Q: The target is the ribonuclease P protein component from Nitrospirota, and the binder is a nanobody.

Target sequence: MVEGLLKTEEPKGESGFRPPKVTLKRLTRPEIRNVFEKGRKVLSSAFVLFFIESRASTPPSYSIQVKKKLGTAAERNRTKRIFREALQRHKLLLKGYQLILIPRSDSKGIGLNDAVDQVMKIFLGMQRKK

Starting nanobody, numbered sequentially: QVQLQESGGGLVQAGGSLRLSCAASGTIYTNYYDGWYRQAPGKQREWVAGIDSDGDTEYADFVKGRFTISRDNAKNTVFLQMNSLKPEDTAVYYCNRPDKNRVGVNAPWGKGTQVTVSS

Co-folded model of the target and the binder:
Amino acid sequence: MVEGLLKTEEPKGESGFRPPKVTLKRLTRPEIRNVFEKGRKVLSSAFVLFFIESRASTPPSYSIQVKKKLGTAAERNRTKRIFREALQRHKLLLKGYQLILIPRSDSKGIGLNDAVDQVMKIFLGMQRKK
Amino acid sequence: QVQLQESGGGLVQAGGSLRLSCAASGTIYTNYYDGWYRQAPGKQREWVAGIDSDGDTEYADFVKGRFTISRDNAKNTVFLQMNSLKPEDTAVYYCNRPDKNRVGVNAPWGKGTQVTVSS
Repeated sequence: MVEGLLKTEEPKGESGFRPPKVTLKRLTRPEIRNVFEKGRKVLSSAFVLFFIESRASTPPSYSIQVKKKLGTAAERNRTKRIFREALQRHKLLLKGYQLILIPRSDSKGIGLNDAVDQVMKIFLGMQRKK
Repeated sequence: QVQLQESGGGLVQAGGSLRLSCAASGTIYTNYYDGWYRQAPGKQREWVAGIDSDGDTEYADFVKGRFTISRDNAKNTVFLQMNSLKPEDTAVYYCNRPDKNRVGVNAPWGKGTQVTVSS
């Protein structure tokens, strides 16, 4: 995809309307402290989430804090990358929030699809009783 | 609380198109997210597309430009235009508008609308 940006299309001023970008931003240290001190806490089977509302149109801001006890450096880095990707998949859902995601130790083998699903379920409040 | 009603599903041949509607009524939120989700038999519900109250849109990777989410604010209705449908798109489709001020609060789902794509 990116490969074609400069070669496949002469700068035709890509004619379509392009929706505004929503990007993930990292929390600053003061923001992390504020989320821990004043935020709400919710649990999933794979992580603990702390969060606080910011202004509704602001990009989502995040921190993923992987504890050393979760595993090796490679396992921790993989887990961090998976959850960052999961947040990327839900940027619009997360817009207006500051959040800290702490993976649980037994989630070090989590796959991307499961991580994406659990982020979605937290924000949708999904428990359907049948 | 907002009430959502899905409609527009049906049986269609592969390559065909359907337009789903999600009519919203009840409490008006100022910070919300309208999502389309689907659930095939024996599978977990998965996200398809979303549009927020600012009008920003995002799509799941499997959509690959085939679906378009839009909203008509005057009718308080969200649409999902589905083109180039494939048999693997067969599922019950649901819309949902969580109140983004109440993260973690259980939001009820509607009954959904069935989409069946024959080969």

A: The structures and binding outcomes here are all computed predictions, with no measurements behind them.

Q: Is V105P an upgrade?

A: No, a predicted downgrade. V105, in the binder's CDR3, only grazes target L124 and G125, yet with proline the model cannot place the binder reliably. Proline restricts the backbone and removes its NH, so the cost may lie in loop shape.

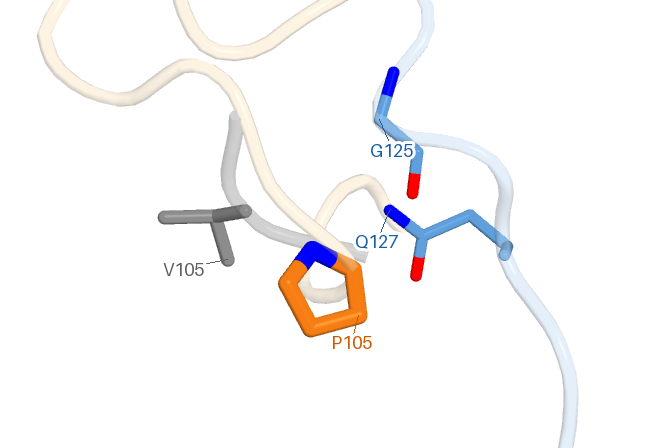
V105P near target G125 and Q127, with the old side chain gray, the new one orange and target residues blue. In every panel, a dashed line is a polar contact in that particular model; only those that persist from model to model count as bonds in the text.

Q: Is V103T something I'd regret ordering, binding-wise?

A: Probably; predicted binding gets worse. V103, in CDR3, rests against target F51, Y97 and F123. Threonine keeps F51 and reaches R40 but loses the other two rings. It is about valine's size, which suggests that its hydroxyl suits this aromatic patch less well than a methyl.

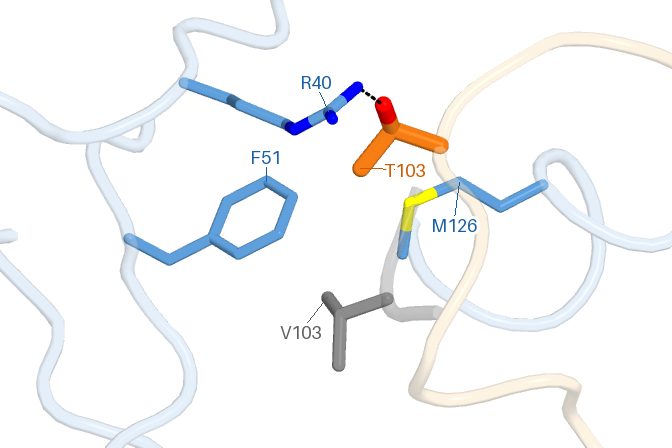
V103T with target R40, F51 and M126, the old binder laid onto the new pose.

Q: Assuming the E58Y variant were built, would it beat the running best at binding the target?

A: Probably not; it is predicted to fall far short. E58, in CDR2, lies against target K91 and L92, and the tyrosine variant has no dependable docking position. The ring may be too bulky, or the carboxylate may be needed.

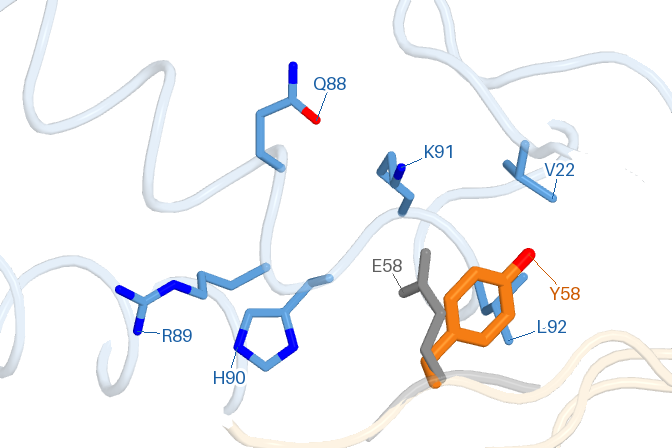
E58Y laid onto the earlier design's pose, near target R89, H90, K91 and L92.

Q: Does A107V favour or disfavour binding to the target?

A: It does neither in the predictions. The backbone of CDR3's A107 hydrogen-bonds to that of target L124, whereas valine just brushes that residue. Binder K100 also loses its bond to the target's L92 backbone. These contacts appear dispensable, and the starting design remains the running best.

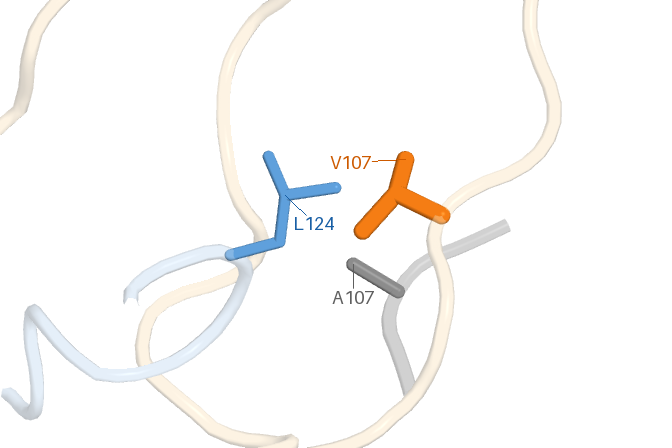
A107V beside target L124.

Q: Is E58L favourable or unfavourable for binding?

A: Strongly unfavourable, as modelled. Glutamate's contacts with target K91 and L92 give way to an uncertain placement. Leucine is much closer to glutamate in size than tyrosine is, so losing the carboxylate looks a better explanation than bulk alone.

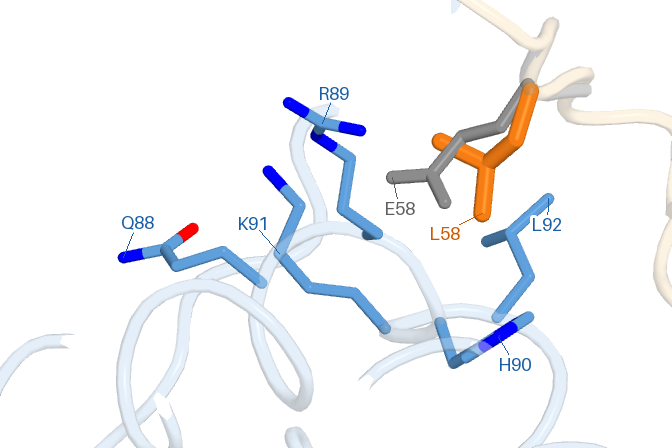
E58L laid onto the earlier design's pose, near target R89, H90, K91 and L92.

Q: Is the P98W variant worth pursuing for binding?

A: Not for binding; the prediction is about unchanged. Proline and tryptophan at this CDR3 position both lean on target L124. The large ring is tolerated but finds no new partner.

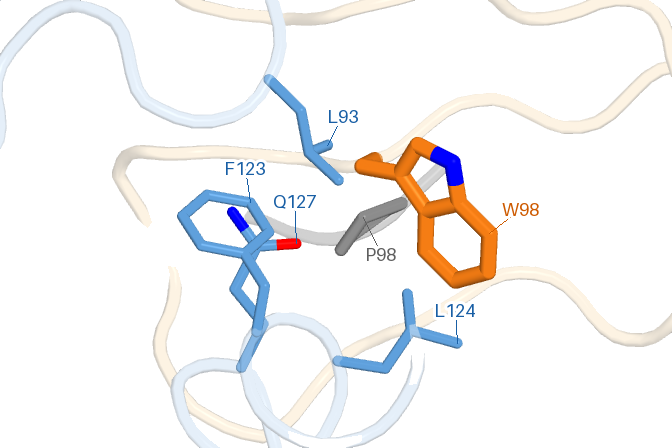
P98W with target L93, F123, L124 and Q127.

Q: Is K100Q an upgrade?

A: No, a large predicted downgrade. K100, in CDR3, hydrogen-bonds to the backbone of target L92 and K95, while its own backbone bonds to target Y97. With glutamine, the docking becomes unreliable. The shorter, neutral side chain probably cannot replace lysine's charged tip among the backbone carbonyls.

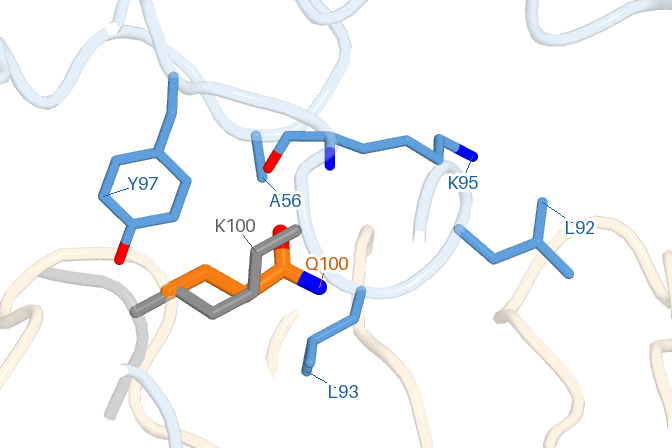
K100Q with target A56, L92, L93, K95 and Y97.

Q: Would I regret ordering V103F, binding-wise?

A: No, it improves predicted binding and becomes the running best. Phenylalanine meets the same target residues as valine: F51, Y97 and F123. A larger nonpolar side chain plausibly covers these rings more fully, which also fits the setback with polar threonine.

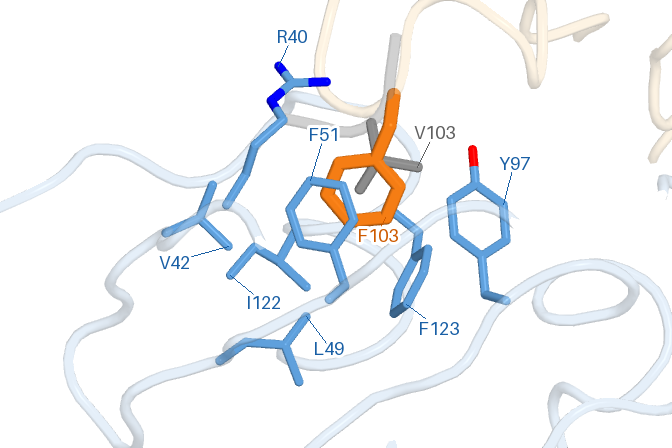
V103F among target V42, F51, Y97, I122 and F123.

Q: If the N106G variant were built, would it beat the running best?

A: Probably not; they are predicted to be about even. In the running best, CDR3's N106 only skims target L124, G125 and M126. Glycine keeps a faint touch on L124, and binder D52 gains contact with target L92. The asparagine seems to contribute little here.

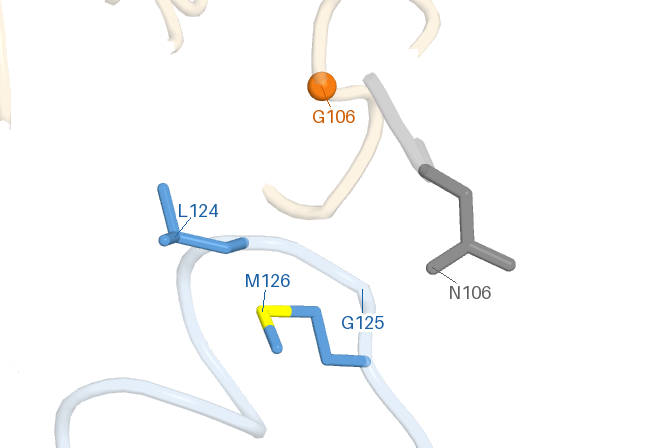
N106G beside target L124, G125 and M126.

Q: With V103F in place, does E58Y favour or disfavour binding?

A: It strongly disfavours predicted binding. Binder E58 now hydrogen-bonds to the backbone of target L92 as well as lying against that residue. Tyrosine again leaves the placement uncertain, so the CDR3 gain does not rescue it.

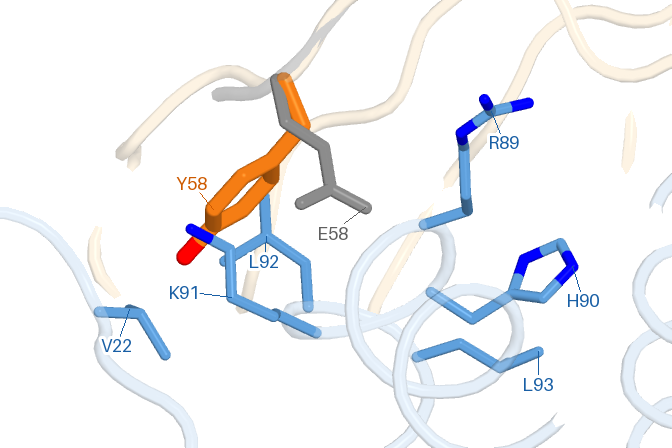
E58Y laid onto the earlier design's pose, near target H90, K91, L92 and L93.

Q: Is E58P favourable or unfavourable?

A: Very unfavourable in the model, which finds no trustworthy pose. Proline cannot supply glutamate's side-chain bond to the target's L92 backbone, and it may distort CDR2. Tyrosine, leucine and proline differ widely in shape but all lack the carboxylate, the likeliest common cause.

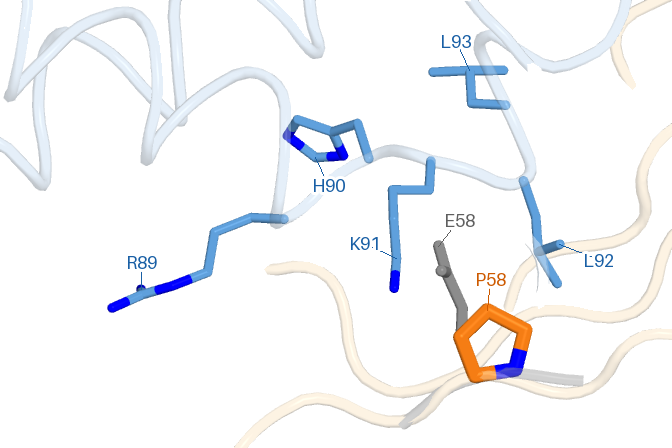
E58P laid onto the earlier design's pose, near target H90, K91, L92 and L93.

Q: Is the T57G variant worth pursuing?

A: Yes, it is predicted to bind far better, and it joins V103F in the running best. This CDR2 position has only a glancing contact with target L92, before and after.

The changes come elsewhere. Binder Y33 gains target M120 and binder W47 gains target V116, though binder E46 comes close to the like-charged target D117. Binder D54 loses a hydrogen bond to target S57, binder D56 its salt bridge to target K95, and binder K100 its bond to the target's L92 backbone. Glycine's flexibility may let the binder settle onto more hydrophobic surface, but the contacts alone do not explain so large a gain.

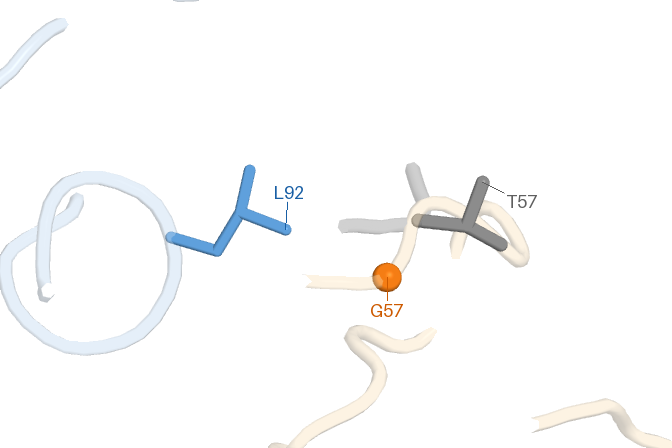
T57G beside target L92.

Q: Is Y59W an upgrade?

A: No, a downgrade in the predictions. Both residues at this CDR2 position make only marginal contact with target R89, but the binder shifts with tryptophan. The larger ring may disturb how it sits; the local contacts offer no clear reason.

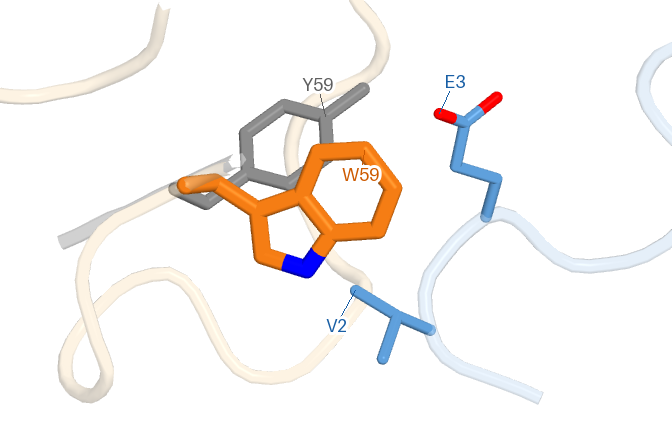
Y59W with target V2 and E3.

Q: Is Y33L an order I'd regret?

A: Probably; predicted binding gets much worse. Y33, in CDR1, spans target L92, L93 and M120, and with leucine no reliable complex emerges. Hydrophobicity alone seems insufficient: this patch may need the reach and flat face of a ring.

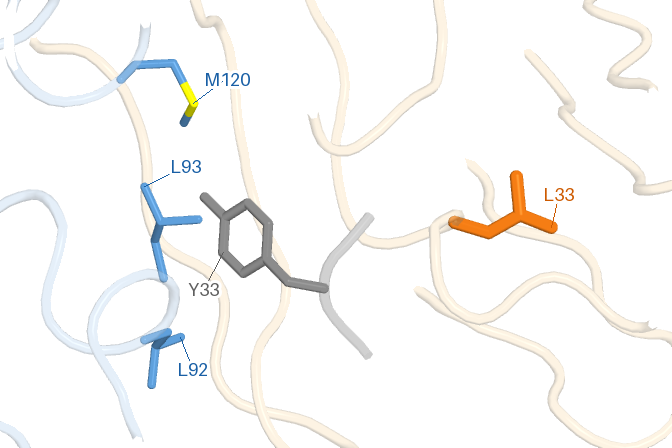
Y33L laid onto the earlier design's pose, with target L92, L93 and M120.

Q: Assuming the P98L variant were built, would it beat the running best?

A: Most likely, yes; it is predicted to bind better and is kept. Proline at this CDR3 position touches target L124, while leucine reaches F123 as well. Its branched side chain may fit where tryptophan found nothing extra, although tryptophan was tried before V103F and T57G were present.

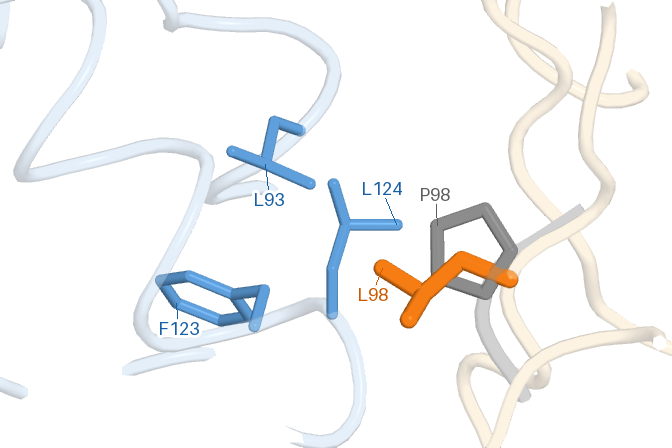
P98L with target L93, F123 and L124.

Q: Which design comes out best overall?

A: T57G/P98L/V103F, which has a confidently modelled interface and is predicted to bind far better than the start.

Final sequence: QVQLQESGGGLVQAGGSLRLSCAASGTIYTNYYDGWYRQAPGKQREWVAGIDSDGDGEYADFVKGRFTISRDNAKNTVFLQMNSLKPEDTAVYYCNRLDKNRFGVNAPWGKGTQVTVSS

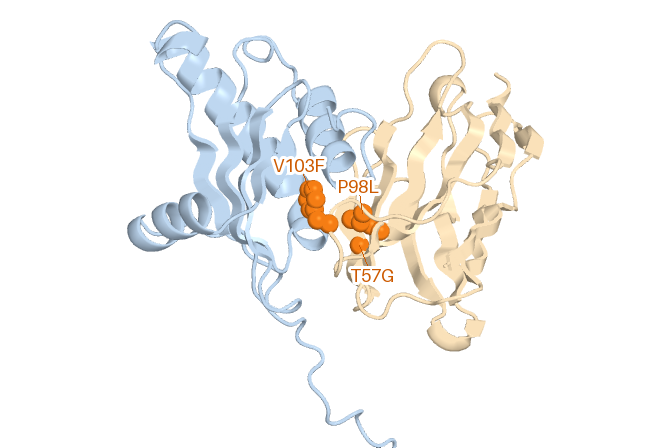
The final complex, with the target pale blue, the binder pale orange and side chains that differ from the start as orange spheres.

Q: What does this target want from a binder?

A: The predictions favour broad hydrophobic coverage. Binder F103 covers target V42, F51, Y97, I122 and F123, and binder L98 meets target F123 and L124. Binder Y33 lies across target L92, L93 and M120, where its ring appears important. Framework residues Y37, W47 and W109, never varied, extend the coverage over target V116, M120 and L124.

They also favour keeping two charged side chains that bond to the target's backbone. In the final design, binder E58 reaches target K91, L92 and L93, and binder K100 reaches target L93 and K95. Salt bridges from binder D52 and D54 to target K95, and from binder D61 to target R89, are present but untested. Glycine is favoured at binder position 57, perhaps for flexibility, while 106 and 107 tolerated the substitutions tried.

The predictions argue against replacing the binder's E58 or K100, or putting leucine at 33, tryptophan at 59, polar threonine at 103 or proline at 105.